# Reading a binder's interface, one mutation at a time: KEOPS complex Pcc1-like subunit

The target is the KEOPS complex Pcc1-like subunit from Methanomicrobiales, and the binder is an antibody Fv with a heavy and a light chain.

Target sequence: MSLISGKITTYHRNAECVAKAIASDNLKSMQTNSKGNTVITEIKGNKLRSIIASVDDYLMNLSISEDVCSYISEK

Starting binder, heavy and light chains: VH: EVQLEESGPELVRPGTSVKISCKASGYILTSKNIGWVKQRPGHGFEWIGDIHRGDGGTTNNEKFRGKAILTADTSSSTAYMQLSSLTSEDSAVYFCARIISYFKLILYWGQGTSVTVSS VL: DIVLTQAAFSNPVTLGASASISCRSSKSVLDSDGNTYLYWYLQKPGQSPQLLIYQASHRFSGAPDRFSGSGSGTDFTLRISRVEAEDVGVYYCAQGLESPRTFGGGTKLEIK

Computed backbone of the complex, before any changes:
Amino acid sequence: MSLISGKITTYHRNAECVAKAIASDNLKSMQTNSKGNTVITEIKGNKLRSIIASVDDYLMNLSISEDVCSYISEK
Amino acid sequence: EVQLEESGPELVRPGTSVKISCKASGYILTSKNIGWVKQRPGHGFEWIGDIHRGDGGTTNNEKFRGKAILTADTSSSTAYMQLSSLTSEDSAVYFCARIISYFKLILYWGQGTSVTVSS
Amino acid sequence: DIVLTQAAFSNPVTLGASASISCRSSKSVLDSDGNTYLYWYLQKPGQSPQLLIYQASHRFSGAPDRFSGSGSGTDFTLRISRVEAEDVGVYYCAQGLESPRTFGGGTKLEIK
Repeated sequence: MSLISGKITTYHRNAECVAKAIASDNLKSMQTNSKGNTVITEIKGNKLRSIIASVDDYLMNLSISEDVCSYISEK
Repeated sequence: EVQLEESGPELVRPGTSVKISCKASGYILTSKNIGWVKQRPGHGFEWIGDIHRGDGGTTNNEKFRGKAILTADTSSSTAYMQLSSLTSEDSAVYFCARIISYFKLILYWGQGTSVTVSS
Repeated sequence: DIVLTQAAFSNPVTLGASASISCRSSKSVLDSDGNTYLYWYLQKPGQSPQLLIYQASHRFSGAPDRFSGSGSGTDFTLRISRVEAEDVGVYYCAQGLESPRTFGGGTKLEIK
């Protein structure tokens, strides 16, 4: 049995907005924080298929969050 | 892509109950908000309710009060909808869907479960 | 409940032409947060609905770039710039501002 851990770091003009939107949907095994213009999400698990599905869902939510949060901040 | 997998088609008698399941690839989606939607010819889509992560609370369409009960099993990572006191008006396709709560968005849908109520 | 009204059929279009599908809301779906909670979905024959447009005008990354959404307040339009055979299906608008979530009746795209 393997412990799998990962970290996804992305840059956003309004990282606080993005992190807040993502945090409302986070799993207990995921932790999302913002610092400056970065969003950092830590992911842990022991089943590879579950990690892949989680990252896929996370990236979809990230894309939508970035789009909406960028639009709002540019107004 | 993440897919929501619903339980198979149901052929049932009036007055009985049925329970539909919704499971994602892996375990991620039982910790997310899951919505349920009914589709019937001539009535389009009708939202039934959402089950919320965390405390398992629900937000329900009053139209389905007493008809649909939404639950989740955290140990099996599966969301459920139980329909009771079935009539011909309950014959429909029922979808579960992933909700992004912050943006109030139905993002992606399961394949649908056909329920046919016949005497 | 917020009622969303769509015509049941689009005007038939030839392949490669543009099409427009309208949705009218019984009240504004613009929230105080500045977001418009209006969405567009396509249900192709025999398939589950798929998201095309969120927040009235934001194209979902999984949708072809020939789809666009516009409108504000209560009147919304989905445009398809170069209709393809695979675009056949029923187009639904939906709102998420108020409970219960509601859907338009659907507009079937017809190709002549």

Everything said here about structure or binding is inferred by computation; none of it has been observed in an experiment.

## Trial 1: heavy G54E with light H58F

Numbering runs sequentially along each chain. Heavy G54, in CDR-H2, has no lasting contact with the target. Light H58, in CDR-L2, hydrogen-bonds to target D67 and packs against D67 and Y71. What is the verdict on making both mutations?

Prediction: Beneficial. The pair becomes the running best.

Heavy E54 now forms a salt bridge with target K28, a sensible match of opposite charges. Light F58 gives up the hydrogen bond but still packs on D67 and Y71. Some contacts from heavy V2 to D56 and light F60 to I64 disappear. Since the mutations arrive together, neither can claim the gain.

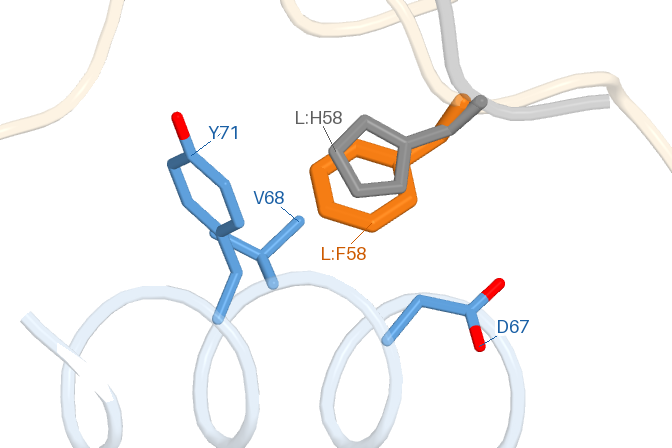
Light H58F, with the old side chain in gray, the new one in orange and target residues D67, V68 and Y71 in blue. Throughout, dashed lines are the polar contacts of just the one model drawn; the text goes by what most predictions agree on, which may be fewer bonds.

## Trial 2: heavy Y102F

Heavy Y102 sits in CDR-H3 and packs on target K20 and A21. Phenylalanine keeps the ring and removes only the hydroxyl. Does Y102F undermine what the running best already does well against the target?

Prediction: Yes, it undermines it. The mutation is not kept.

F102 still packs on A21, but its contact with K20 is gone. A likely reason is that the polar hydroxyl helps tyrosine sit beside a charged lysine, and a plain ring cannot replace it.

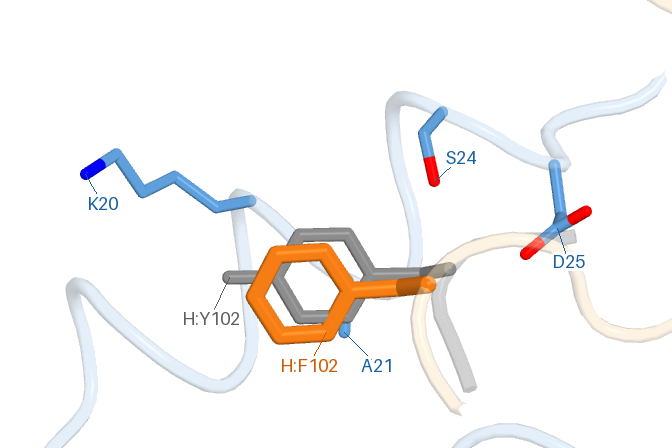
Heavy Y102F, shown with target residues K20, A21, S24 and D25.

## Trial 3: heavy R98K and F103N, light N35V and F58Y

Two of these positions are in CDR-H3: heavy R98 forms salt bridges with target D25 and D57, while heavy F103 packs on A21, I64, S65 and V68. In the light chain, N35 of CDR-L1 only grazes V68 and I72, and F58 of CDR-L2 packs on D67 and Y71. Do the four mutations together leave binding affinity intact?

Prediction: No, affinity drops, and by a large margin. The running best stays in place.

The model does not settle on a trustworthy arrangement for this variant, so there are no new contacts to read. Putting polar asparagine where F103 meets a largely nonpolar patch may contribute, but four simultaneous changes cannot be untangled.

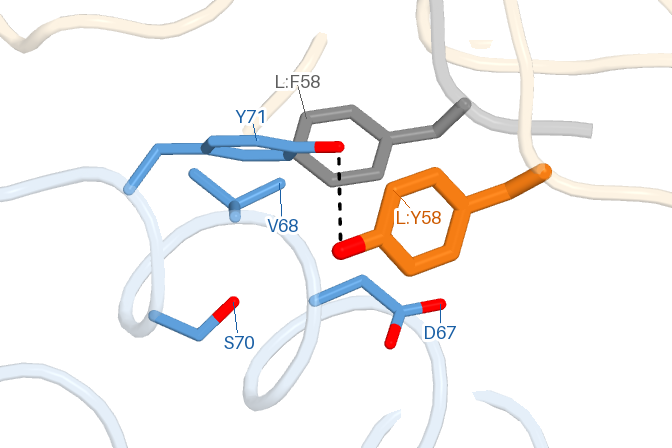
Light F58Y, shown with target residues D67, V68, S70 and Y71.

## Trial 4: light N35L

Here light N35, in CDR-L1, changes alone. It makes only slight contact with target V68 and I72. Does N35L make this a weaker binder of the target?

Prediction: No, a stronger one. N35L joins the running best.

L35 packs on V68, Y71 and I72. Because this is a single mutation, the predicted gain belongs to it. The probable reason is polarity: a nonpolar leucine suits these neighbors better than asparagine does.

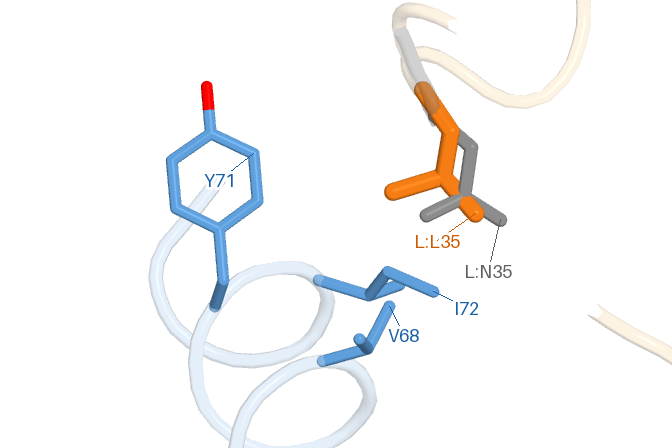
Light N35L, shown with target residues V68, Y71 and I72.

## Trial 5: heavy Y102L

Back in CDR-H3, heavy Y102 still packs on target K20 and A21. Leucine is nonpolar, like phenylalanine, but has no ring. How should the effect of Y102L on binding be classified: increased, decreased or unchanged?

Prediction: Decreased, and strongly. The mutation is dropped.

L102 keeps A21 and loses K20, just as F102 did. This time there is damage nearby too: heavy R98 loses its salt bridge with D25, and heavy L107 no longer packs on M60. A new backbone hydrogen bond from heavy S101 to D25 does not appear to compensate. Losing both ring and hydroxyl probably leaves too little side chain to support this part of the loop.

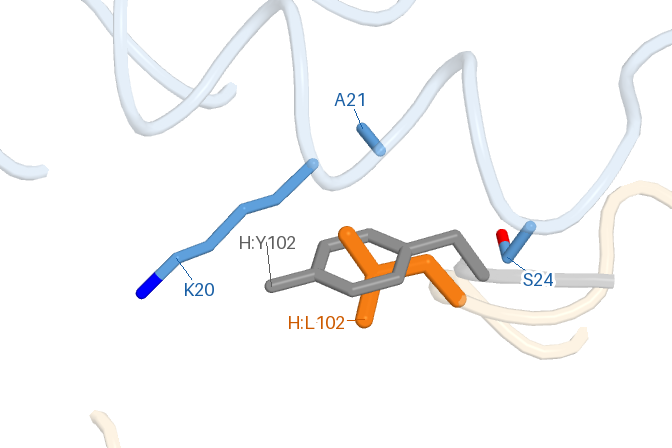
Heavy Y102L, shown with target residues K20, A21 and S24.

## Trial 6: heavy L105Y with light S61N

Heavy L105, in CDR-H3, packs on target I64. Light S61, in CDR-L2, makes only passing contact with M60. What is the verdict on this pair?

Prediction: Detrimental. Neither mutation is carried forward.

On paper, heavy Y105 looks good: it keeps I64 and adds a hydrogen bond to N61. Light N61 has no steady contact, and heavy K32 stops packing on D25. These changes do not clearly explain the result, and the pair leaves the responsible mutation unknown.

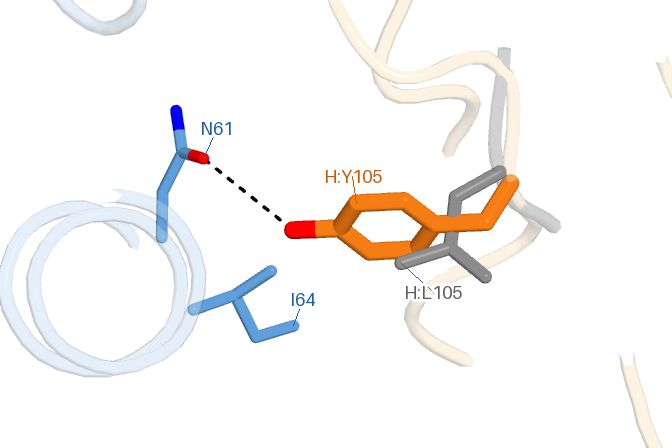
Heavy L105Y, shown with target residues N61 and I64.

## Trial 7: heavy Y102W

Heavy Y102 packs on target K20 and A21. Tryptophan offers a larger aromatic side chain in its place. Does Y102W undermine what the running best already does well?

Prediction: Yes, it undermines it. Tyrosine stays.

W102 packs on A21 but not K20, the same loss seen with phenylalanine and leucine. Extra aromatic size does not seem to substitute for tyrosine's particular mix of ring and hydroxyl.

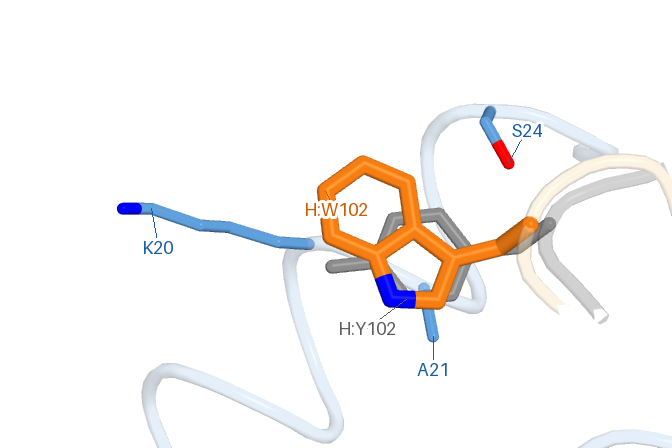
Heavy Y102W, shown with target residues K20, A21 and S24.

## Trial 8: heavy I100F and L105Y, light L35F and Y54T

In CDR-H3, heavy I100 packs on target N61 and heavy L105 on I64. Light L35 packs on V68, Y71 and I72. Light Y54, a framework residue, packs on I64 and V68 and hydrogen-bonds to D67. Is binding affinity left intact when all four change?

Prediction: No, affinity drops sharply. The set is discarded.

The whole pose shifts. Heavy F100 packs on I64, Y105 merely brushes it, light F35 keeps only I72, and light T54 has no steady contact. Heavy F103 and L107 lose contacts as well, despite a few new hydrogen bonds elsewhere. Threonine is much smaller than tyrosine and has no ring, so the loss at light 54 is a plausible contributor, though not an isolated one.

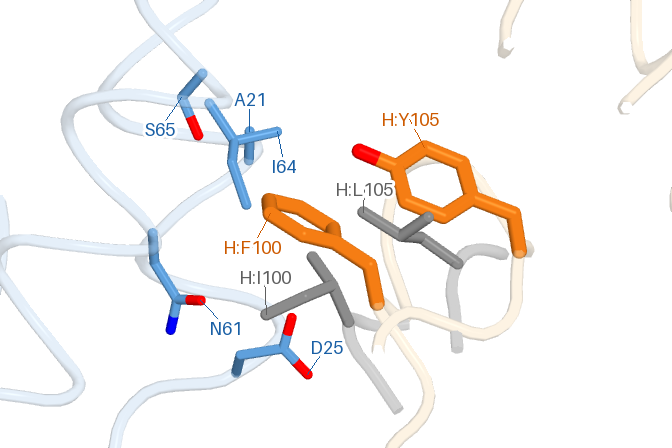
Heavy I100F and L105Y, shown with target residues A21, D25, N61, I64 and S65.

## Trial 9: heavy F103Y with light L35Y

Heavy F103, in CDR-H3, packs on target A21, I64, S65 and V68. Light L35 packs on V68, Y71 and I72. Both become tyrosine. Does that make this a weaker binder of the target?

Prediction: Yes, much weaker. Both original residues remain.

Heavy Y103 keeps every packing partner, while light Y35 loses Y71 and light Y54 loses V68. Those losses look modest beside the size of the drop. One possible reason is that the added hydroxyls are poorly suited to mostly nonpolar surroundings, but the pair does not show which one matters more.

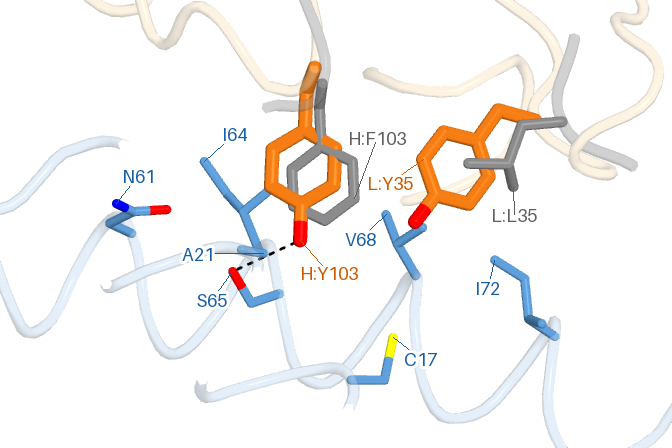
Heavy F103Y and light L35Y, shown with target residues C17, A21, N61, I64, S65, V68 and I72.

## Trial 10: heavy S31A

Heavy S31, in CDR-H1, touches target D25 and L27 only lightly. Alanine removes its hydroxyl. Is the effect of S31A on binding increased, decreased or unchanged?

Prediction: Unchanged. The running best keeps serine.

A31 has no steady contact, and neighboring heavy K32 stops packing on L27. With so little contact from the serine to begin with, a small effect is unsurprising.

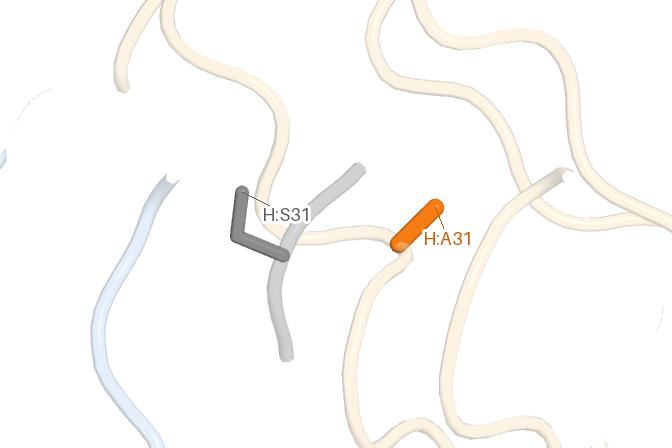
Heavy S31A, with the old binder laid onto the new pose and no target residue close enough to be drawn.

## Trial 11: heavy S31A, I100F, S101K and I106L

Heavy S31 again makes light contact with target D25 and L27. In CDR-H3, I100 packs on N61, S101 skims S24 and D25, and I106 has no steady contact. What is the verdict on the four together?

Prediction: Beneficial. All four enter the running best.

F100 packs on A21, D25, N61 and I64, and the backbone of A31 pairs with that of D25. Heavy L29 gains contacts with L27, M30 and S54. K101 barely reaches D25, L106 still touches nothing steadily, and L105 loses I64. The larger aromatic ring at 100 may help by covering more of the target, but the gain belongs to the group.

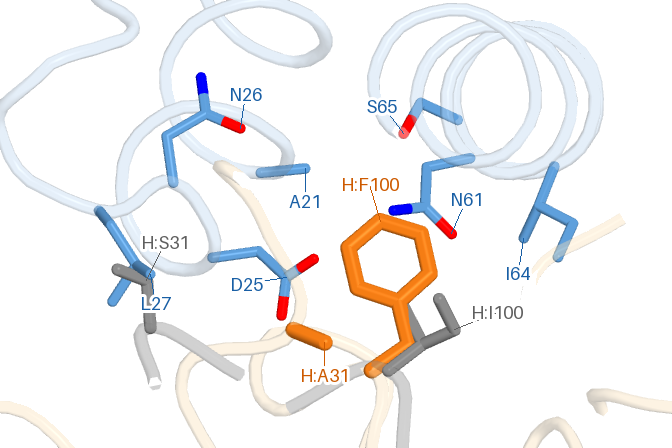
Heavy I100F and S31A, shown with target residues A21, D25, N26, L27, N61, I64 and S65.

## Trial 12: heavy Y27N, T30S and R98D, light F58L

In CDR-H1, the backbone of heavy Y27 hydrogen-bonds to target S50, while T30 packs on M30 and hydrogen-bonds to D57. Heavy R98 bridges D25 and D57, and light F58 packs on D67, V68 and Y71. Does this set undermine what the running best does well?

Prediction: Yes, it undermines it. None of the four is kept.

N27 only grazes S50, S30 keeps D57 but loses M30, and light L58 loses Y71. Most tellingly, D98 places a negative charge near negative D57. That repulsion is a likely contributor, though the other three mutations share the result.

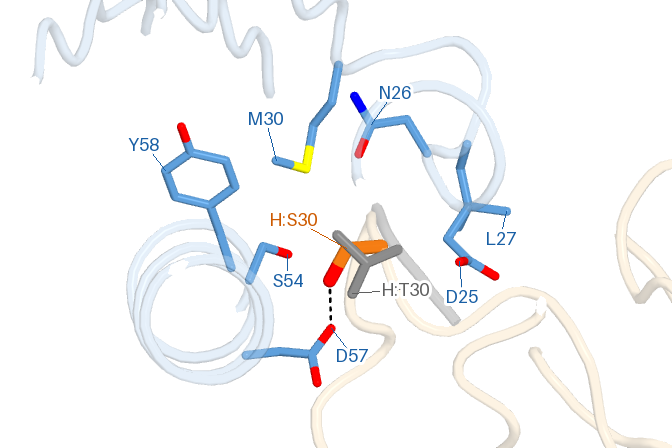
Heavy T30S, shown with target residues D25, N26, L27, M30, S54, D57 and Y58.

## Trial 13: heavy I28S with N33Y

Both positions are in CDR-H1. Heavy I28 packs on target D57, while N33 has no steady contact. Does the pair leave binding affinity intact?

Prediction: Yes, affinity is intact. With no advantage, the pair is not adopted.

The backbone of S28 hydrogen-bonds to S50 and S54, and Y33 lightly touches S24 and D25. Heavy Y27 gains packing on R49, but L29 loses its contacts with L27, M30 and S54. Gains and losses may simply offset one another.

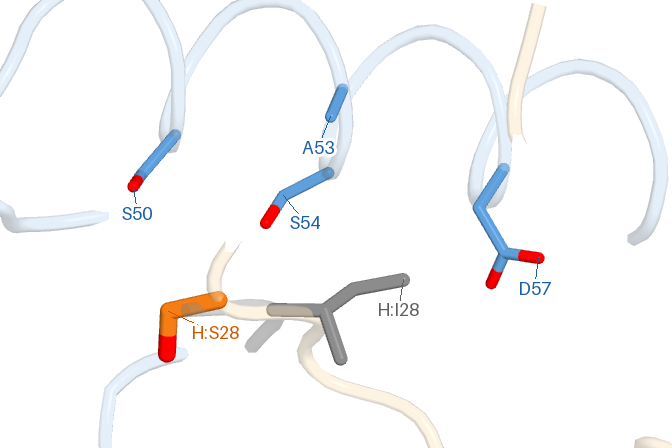
Heavy I28S, shown with target residues S50, A53, S54 and D57.

## Trial 14: heavy N33Y

Now N33Y stands alone, replacing an asparagine with no steady target contact. Does it make this a weaker binder of the target?

Prediction: No, binding is unchanged. The running best keeps N33.

Y33 again only skims S24 and D25. The L29 contacts vanish here too, while heavy V2, Y27 and I28 pick up contacts with D56, A53 and S50. A bigger aromatic residue evidently finds little to hold at this position.

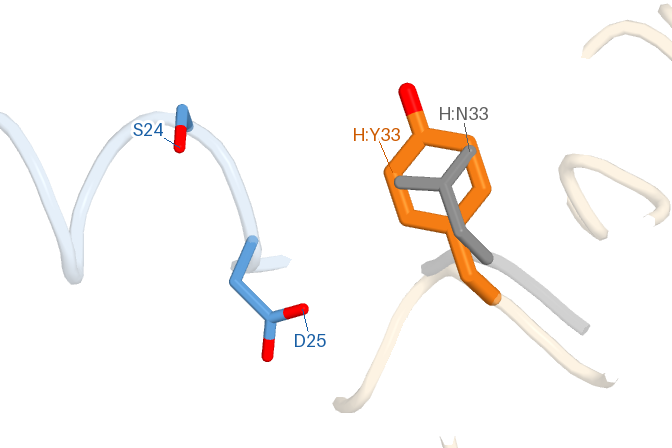
Heavy N33Y, shown with target residues S24 and D25.

## Trial 15: heavy L107E

Heavy L107, in CDR-H3, packs on target M60. Glutamate swaps a nonpolar side chain for a charged one. Should the effect on binding be classified as increased, decreased or unchanged?

Prediction: Unchanged. Leucine stays in the running best.

E107 loses M60 and only brushes N61 and I64. The L29 contacts go as well, while heavy N33 hydrogen-bonds to D25 and L105 packs on I64. Those gains may cover the losses, but the contacts alone cannot prove it.

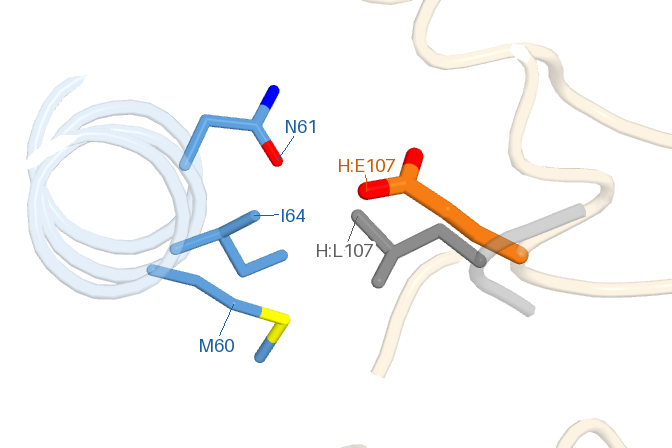
Heavy L107E, shown with target residues M60, N61 and I64.

## Trial 16: heavy E54F with I99L

Heavy E54, in CDR-H2, packs on target L27 and its side chain hydrogen-bonds to the backbone of K28. Heavy I99, in CDR-H3, barely meets D25. What is the verdict on this pair?

Prediction: Neutral. The running best is left as it was.

F54 has no steady contact, and L99 touches D25 as lightly as I99 did. L29 again loses its contacts, but heavy K32 forms a salt bridge with D57 and N33 hydrogen-bonds to D25. The new charge pairing may offset what E54 gave up.

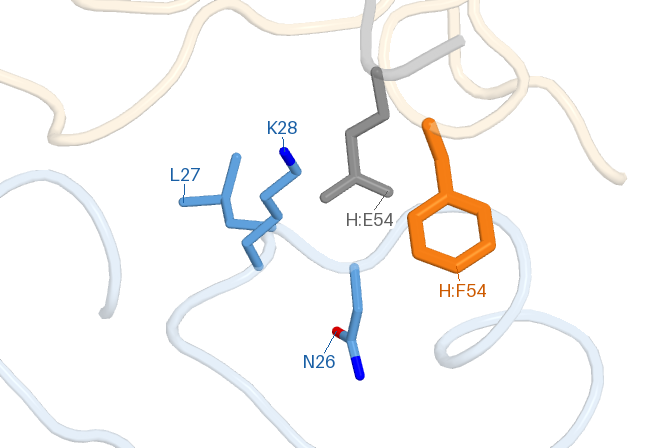
Heavy E54F, shown with target residues N26, L27 and K28.

## The final design

The overall best is the design from trial 11. It carries heavy S31A, G54E, I100F, S101K and I106L, plus light N35L and H58F. It is predicted to bind far better than the start, with moderate confidence in its modelled interface.

Final binder, heavy and light chains: VH: EVQLEESGPELVRPGTSVKISCKASGYILTAKNIGWVKQRPGHGFEWIGDIHREDGGTTNNEKFRGKAILTADTSSSTAYMQLSSLTSEDSAVYFCARIFKYFKLLLYWGQGTSVTVSS VL: DIVLTQAAFSNPVTLGASASISCRSSKSVLDSDGLTYLYWYLQKPGQSPQLLIYQASFRFSGAPDRFSGSGSGTDFTLRISRVEAEDVGVYYCAQGLESPRTFGGGTKLEIK

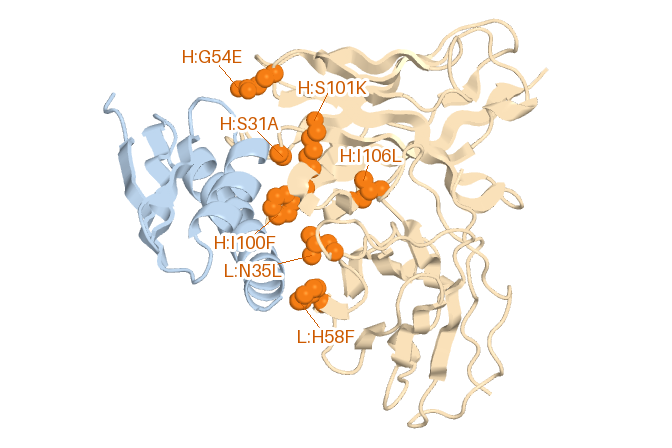
The whole final complex, with the target in pale blue, the binder in pale orange and the side chains that differ from the start as orange spheres.

## What this target wants from a binder

The predictions favor a heavy chain that combines charge with aromatic packing. At heavy 98, arginine faces target D25 and D57; an acid there is best avoided, although both replacements were tried only in groups. Heavy 102 gives the clearest lesson: tyrosine outperforms phenylalanine, leucine and tryptophan in single trials, and all three lose K20. Heavy 103 favors phenylalanine against A21, I64, S65 and V68, with polar substitutes looking risky. Phenylalanine at heavy 100 is promising but depends on its companions, having appeared in both a better and a far worse group.

On the light chain, position 35 wants a nonpolar side chain against V68, Y71 and I72, and leucine over asparagine is the one isolated improvement. Phenylalanine at light 58 and tyrosine at light 54 are also favored, with less certainty because their changes were always grouped.

Other positions look more forgiving. Heavy 33 and 107 tolerate large changes in the predictions, and heavy 54 appears to as well, though E54F was paired with another mutation. The L29 contacts come and go without a clear predicted cost. A sensible plan is to protect Y102, F103 and L35 first, keep positive charge facing D25 and D57, and be wary of judging a mutation by its number of new contacts alone.